Client: The target is a phage tail protein from Bordetella genomosp. 1, with this sequence: MNTTVFFSATTGGFYPGAPYGKVGDEVEISAEQHATLIAGQASGRLIVLDERGFPVLGDPPPLSLAQQEQLRIVAVQQVLDTAARNQRYASLADAISYADESSVPRYQAEGLAFRAWRSRVWAHCHDVFDRVNAGTITMPSVATLISSLPALQLPQA

The starting design is a 93-residue minibinder: GRSPFERAFDAPLEAALRRGSEAEVDALLRFAERYLRPEERDGILERLRRSKVGPDVAARFEDRLPQREAPLGPEEAREFAEDQLELYEVLRR

In silico complex, binder last:
Amino acid sequence: MNTTVFFSATTGGFYPGAPYGKVGDEVEISAEQHATLIAGQASGRLIVLDERGFPVLGDPPPLSLAQQEQLRIVAVQQVLDTAARNQRYASLADAISYADESSVPRYQAEGLAFRAWRSRVWAHCHDVFDRVNAGTITMPSVATLISSLPALQLPQA
Amino acid sequence: GRSPFERAFDAPLEAALRRGSEAEVDALLRFAERYLRPEERDGILERLRRSKVGPDVAARFEDRLPQREAPLGPEEAREFAEDQLELYEVLRR
């Protein structure tokens, strides 16, 4: 059976057709076009109109500033944890846990360095995000933000 | 932007509730039970409250709507499209 679906640009919704929910601007689409639109939308594509007024898939929506900030937070956390793992700690939190214990002075010195570095890194990131949200700068790329982070200064072995 | 669920469900919900058919309400509930995301639950309930539904219909939706995550991956998108067409067949009679 050929099942048709209607789409309205005014509401952005699908309709079974008359007598249901007609807005007045509905266009008929095939079951195949409908399935394509659903799959594309589920994968993050937008439904937009072509030059004839029919629904087609467009590019994914741009990320909000909050979403862009969250991606940067995740990326920066990975940088911090990777640096700790390079020094054979399980994570940044693991490295920092040695800061208040002195039985192995090298571990304590490294823990103190990681703790100080964490504070400087997040202070820097929050300052950047505050300025972006205030509109005084544009959001830097992930690569630019990471390049701008304060350097880790470990005690020499 | 409107979710795949909102695009598929908003107009059918309004039309089916206007008609009051038990079969159409059941089809709407089955579709929502599978595909509603938790963040859409309050919006659906608000639309029900704005429509002139009786208390029994509204209660059925409130009791049956899921409160847990129901992500729509590639395989689920295919099933979603098929289930939407089936829902629309019920609505067309």
């Amino acid at each position: 059976m050929n099942t048709t679906v209607f789409f309205s640009a005014t509401t952005g919704g699908f309709y079974p057709g008359a007598p249901y929910g007609k807005v007045g601007d509905e266009v008929e689409i095939s079951a195949e076009q409908h399935a394509t639109l659903i799959a594309g939308q589920a994968s993050g594509r937008l439904i937009v109109l072509d030059e004839r007024g029919f629904p087609v898939l467009g590019d994914p929506p741009p990320l909000s500033l909050a979403q862009q900030e969250q991606l940067r937070i995740v990326a920066v956390q990975q940088v911090l944890d990777t640096a700790a793992r390079n020094q054979r700690y399980a994570s940044l939190a693991d490295a920092i846990s040695y800061a208040d214990e002195s039985s192995v002075p090298r571990y304590q010195a490294e823990g103190l360095a990681f703790r100080a570095w964490r504070s400087r890194v997040w202070a820097h990131c929050h300052d950047v995000f505050d300025r972006v949200n205030a509109g005084t700068i544009t959001m830097p790329s992930v690569a630019t933000l990471i390049s701008s982070l304060p350097a880790l200064q470990l005690p020499q072995a | 932007g409107r979710s795949p669920f909102e695009r598929a469900f908003d107009a059918p919900l309004e039309a089916a509730l206007r008609r009051g058919s038990e079969a159409e309400v059941d089809a709407l509930l089955r579709f929502a039970e599978r595909y509603l995301r938790p963040e859409e639950r309050d919006g659906i309930l608000e639309r029900l409250r704005r429509s002139k539904v009786g208390p029994d219909v509204a209660a059925r939706f409130e009791d049956r709507l899921p409160q847990r995550e129901a992500p729509l991956g590639p395989e689920e998108a295919r099933e979603f499209a098929e289930d939407q067409l089936e829902l629309y067949e019920v609505l067309r009679r």

Where does it sit on the target?

Consultant: The site spans the target's strand residues G12 to Y15, a loop carrying P16 and Y20, and a helical face from H34 to A42. All structures and binding outcomes here are computed, not measured.

Client: With the starting design as the reference, the first trial makes Q84N and L85I in binder helix 6. Q84 hydrogen-bonds to target H34, and L85 rests against target T3 and H34. What happens?

Consultant: The variant is predicted to bind far worse, and has no reliable placement on the target. Shorter asparagine may fail to reach H34, and isoleucine's branch near the backbone may fit poorly, but their effects cannot be separated.

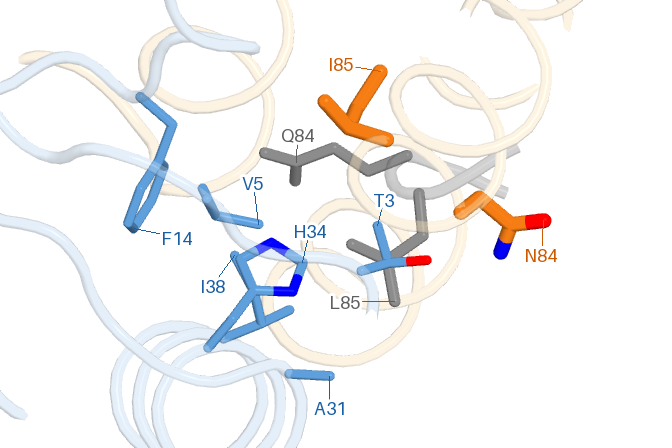
Q84N and L85I are laid onto the earlier pose, with old side chains gray, new ones orange and target residues, including T3 and H34, blue. Here and below, any dashes link polar atoms that lie close in one sampled model; only those that persist from model to model count as bonds in the text.

Client: Next come A11P and R18E. A11, in a binder loop, touches target Y15, while R18 in helix 2 makes no lasting target contact.

Consultant: This is a better predicted binder and becomes the reference. P11 lies against target G13, F14 and Y15, and E18 stays out of contact, while binder L72 leaves target A42. Proline's ring plausibly adds packing and stiffens the loop, though R18E may contribute.

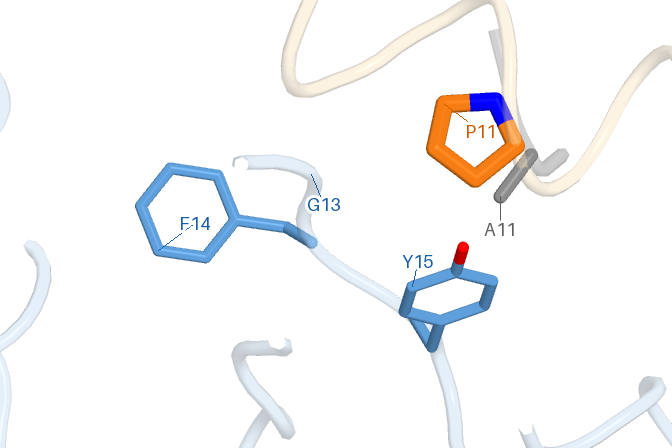
A11P is shown with target G13, F14 and Y15.

Client: What about R7K with L85F? R7, in helix 1, hydrogen-bonds to target Q41 and the backbones of G12 and F14, and leans on F14 and I47. L85 touches target T3, A31 and H34.

Consultant: A large predicted loss, with no dependable pose. Lysine keeps the charge but lacks arginine's flat, multi-donor tip, which may matter here. Phenylalanine could also crowd the target helix.

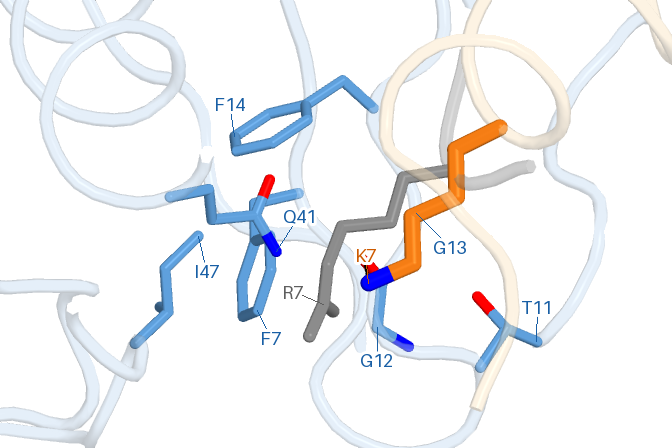
R7K is shown with target G12, F14, Q41 and I47.

Client: Then P4L and P12V. Binder P4, in helix 1, touches target Q41, and loop residue P12 meets target P16 and Y20.

Consultant: The pair is expected to enhance affinity, and both enter the reference. L4 reaches target I38, Q41 and A42, while V12 keeps proline's partners and binder L85 loses target A31. Leucine's wider nonpolar contact is the likelier cause, though it is not isolated.

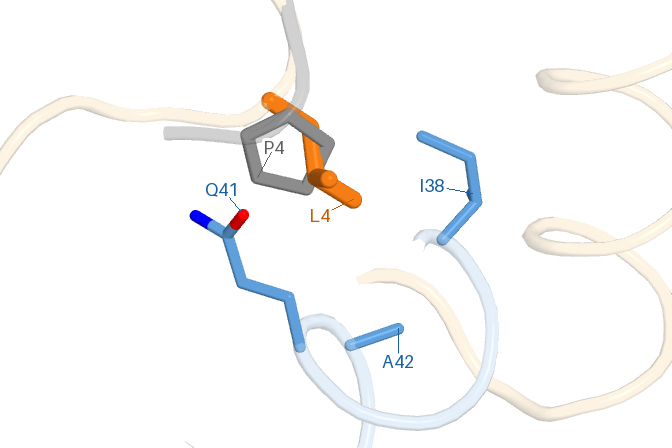
P4L is shown with target I38, Q41 and A42.

Client: How do R2K and R30A fare? Loop residue R2 touches target T11 and G12, hydrogen-bonds to the T11 backbone, and bonds through its own backbone to target Q41. R30, in helix 3, has no stable target partner.

Consultant: The variant is far less likely to bind, by the model. K2 only grazes T11, and binder R7 loses its Q41 hydrogen bond and I47 contact, although binder R19 gains target P19. A30 remains off the interface. Lysine may loosen this edge, or losing R30 may disturb the binder itself.

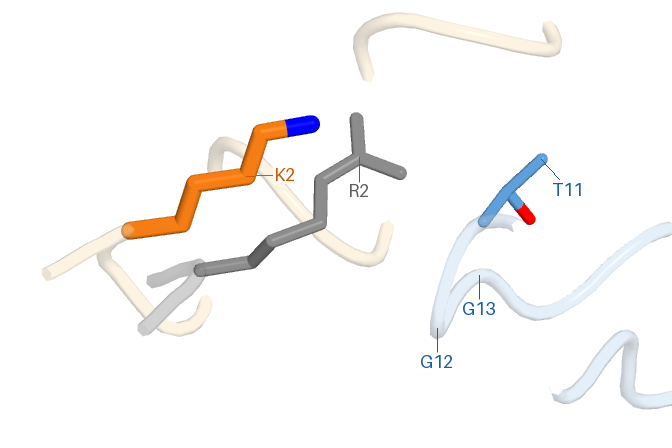
R2K is shown with target T11, G12 and G13.

Client: Now P11S and V12A, both in the loop. P11 covers target G13 to Y15, and V12 touches target P16 and Y20.

Consultant: Predicted binding is much worse, and no convincing complex forms. Both replacements remove nonpolar surface, and serine also frees the backbone, so the loop may no longer fit the target's rings.

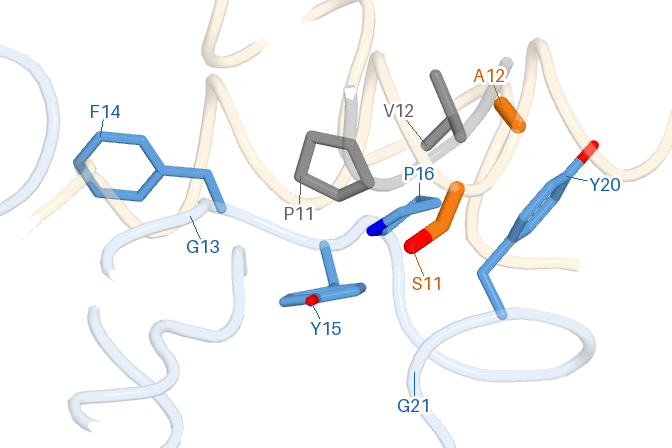
P11S and V12A are laid onto the earlier pose beside target F14, Y15, P16 and Y20.

Client: And Q84H with E89D? Q84 has its hydrogen bond to target H34, while E89, also in helix 6, only brushes target N2 and T3.

Consultant: They are expected to reduce affinity sharply, and the binder's position becomes uncertain. Since E89 is peripheral, I suspect that histidine's rigid ring cannot reproduce glutamine's bond. Aspartate could also weaken the helix.

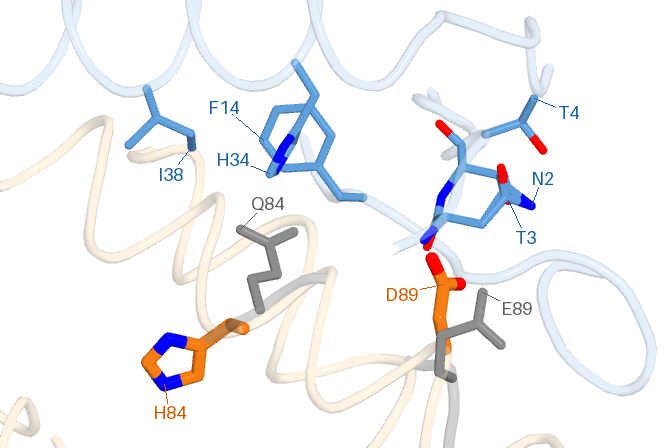
Q84H and E89D are laid onto the earlier pose near target N2, T3 and H34.

Client: The next trial combines P11M with A81Q. P11 sits on the target strand at G13 to Y15, and A81, in helix 6, faces target A35 and I38.

Consultant: That is a far poorer predicted binder, without a trustworthy pose. Glutamine may be too large and polar where the helices meet, and methionine gives up proline's backbone restraint.

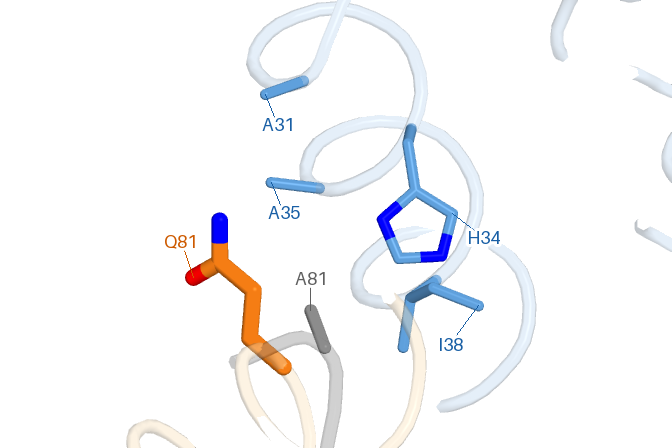
A81Q is laid onto the earlier pose beside target A35 and I38.

Client: What if those positions take P11V and A81I, again replacing the proline on the strand and the alanine against A35 and I38?

Consultant: Again the predicted loss is large, and no clear binding mode emerges. Staying nonpolar is apparently insufficient. Proline's shape, alanine's small size or both may be needed.

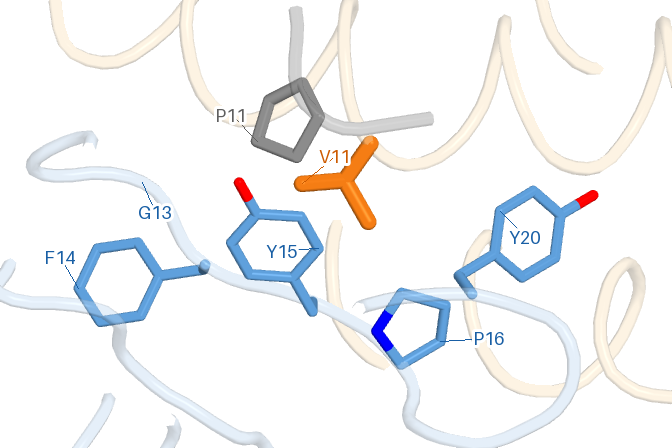
P11V is laid onto the earlier pose beside target G13, F14 and Y15.

Client: Next are V12P and E24Q. V12 touches target P16 and Y20, and E24, in helix 3, now scarcely reaches Y20.

Consultant: Predicted binding is essentially unchanged, so the reference stays. P12 keeps the same partners and Q24 hydrogen-bonds to Y20. Binder L91 gains contact with P16 and a backbone bond to Y20, yet these additions bring no net benefit. The result hints that P4L drove the earlier gain, unless E24Q masks a cost.

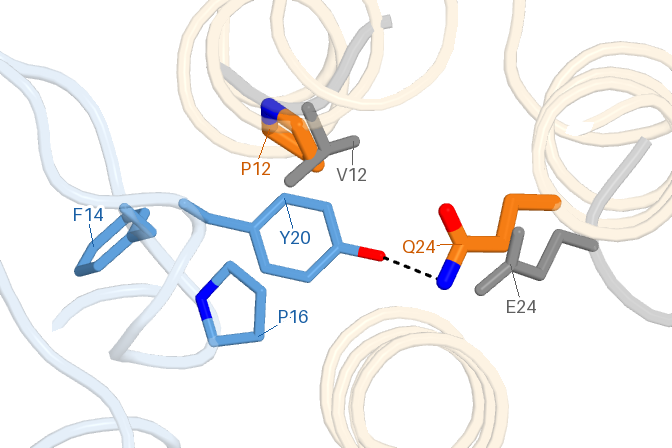
V12P and E24Q are shown with target F14, P16 and Y20.

Client: R2K returns, this time with V25I. R2 still contacts target T11, G12 and Q41, and V25, in helix 3, has no persistent target contact.

Consultant: This is a predicted gain, and both replacements join the reference. K2 rests on T11 and G12 and keeps the backbone bond to Q41, but lacks the T11 hydrogen bond. I25 makes no steady contact, so the interface does not explain the gain. Lysine is evidently tolerated, which points toward R30A in the earlier loss.

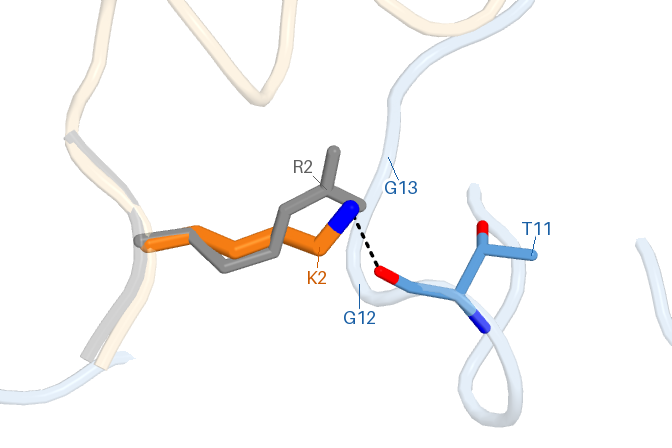
R2K is shown beside target T11, G12 and G13.

Client: What about L4W and Q84I? L4 lies against target I38, Q41 and A42, and Q84 bonds to target H34.

Consultant: By the model, this variant is much less likely to bind, and it cannot be placed with confidence. Isoleucine's side chain cannot hydrogen-bond to H34, and tryptophan may overfill leucine's space.

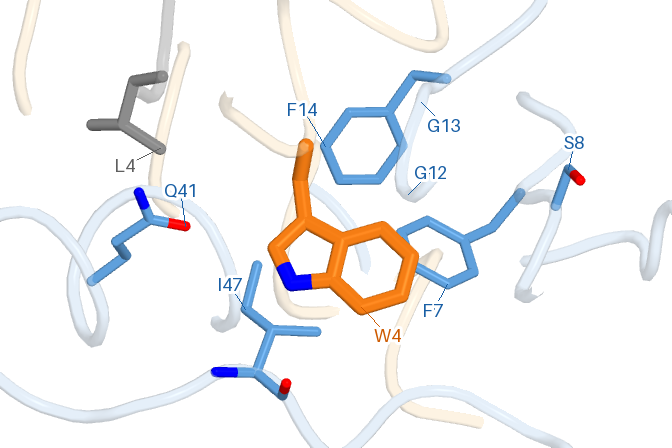
L4W is laid onto the earlier pose near target F14, Q41 and I47.

Client: Then S3D with Q84L. Loop residue S3 just skims target Q41, while Q84 both touches and bonds to H34.

Consultant: Affinity is expected to fall steeply, with no settled pose. Leucine suits helices but has no polar tip. Every Q84 replacement accompanies a large loss, suggesting that glutamine's reach and amide both matter, although each comes with a second change.

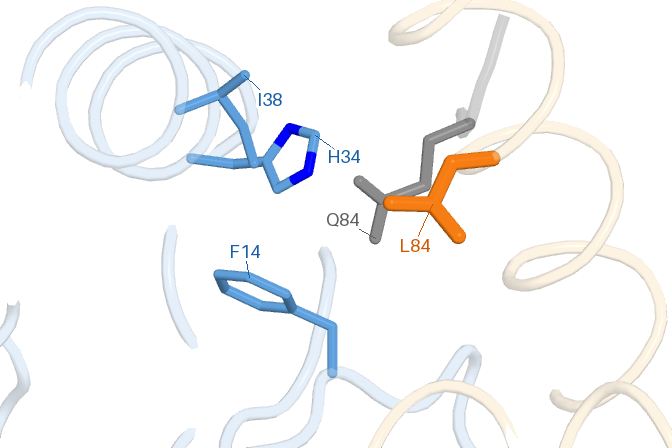
Q84L is laid onto the earlier pose beside target F14, H34 and I38.

Client: How about R19K and Y88L? R19, in helix 2, touches target P19. Y88, in helix 6, contacts target V5, F14, Y15 and P16 and hydrogen-bonds to the F14 backbone.

Consultant: The variant is predicted to bind far worse. L88 retains V5, Y15 and P16 but loses both interactions with F14, and K19 only grazes target Y20. Binder P11 also loses F14, and V12 loses P16. Tyrosine's ring and hydroxyl probably anchor this patch, though R19K may share the blame.

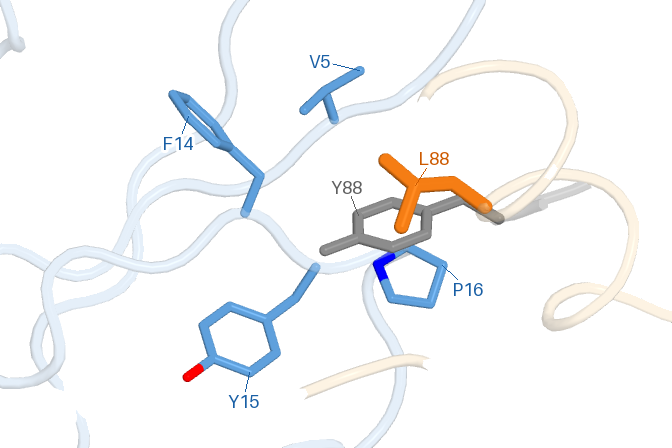
Y88L is shown with target V5, F14, Y15 and P16.

Client: And K2R with K52E? K2 touches target T11 and G12 and bonds through its backbone to Q41. K52 is in a loop without lasting target contact.

Consultant: The prediction is about level, and the reference stands. R2 regains the bond to the T11 backbone and keeps the one to Q41, but no longer packs against T11 and G12. E52 finds no partner. Either basic residue seems acceptable at position 2.

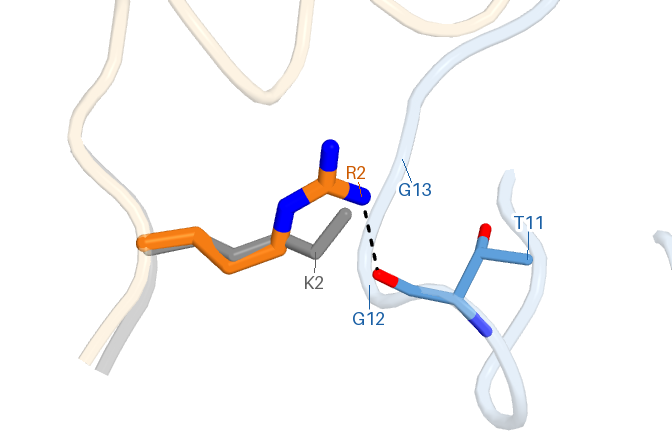
K2R is shown with target T11, G12 and G13.

Client: Which design is best overall?

Consultant: The one carrying R2K, P4L, A11P, P12V, R18E and V25I. It is a far better predicted binder than the start, with a confidently modelled interface. Its sequence is: GKSLFERAFDPVLEAALERGSEAEIDALLRFAERYLRPEERDGILERLRRSKVGPDVAARFEDRLPQREAPLGPEEAREFAEDQLELYEVLRR

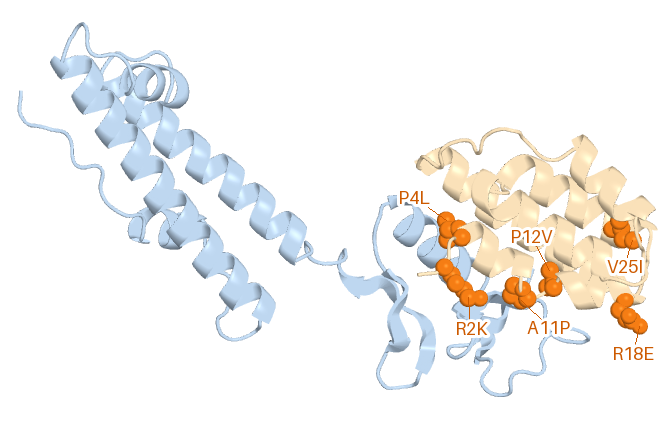
The final complex shows the target pale blue and the binder pale orange, with side chains that differ from the start as orange spheres.

Client: So what does this target want from a binder?

Consultant: The predictions favor covering the target strand around F14 with binder R7, a rigid proline at 11 and tyrosine at 88, combining nonpolar packing with hydrogen bonds to the target backbone. Along the target helix, they favor leucine at binder positions 4 and 85, a small alanine at 81, and glutamine at 84 to reach H34. Position 2 accepts lysine or arginine, and position 12 valine or proline.

They disfavor replacing R7, P11, Q84 or Y88, putting tryptophan at 4 or bulk at 81, and possibly removing R30, despite its lack of target contact. Because the replacements all come in pairs, each single-position preference remains an inference.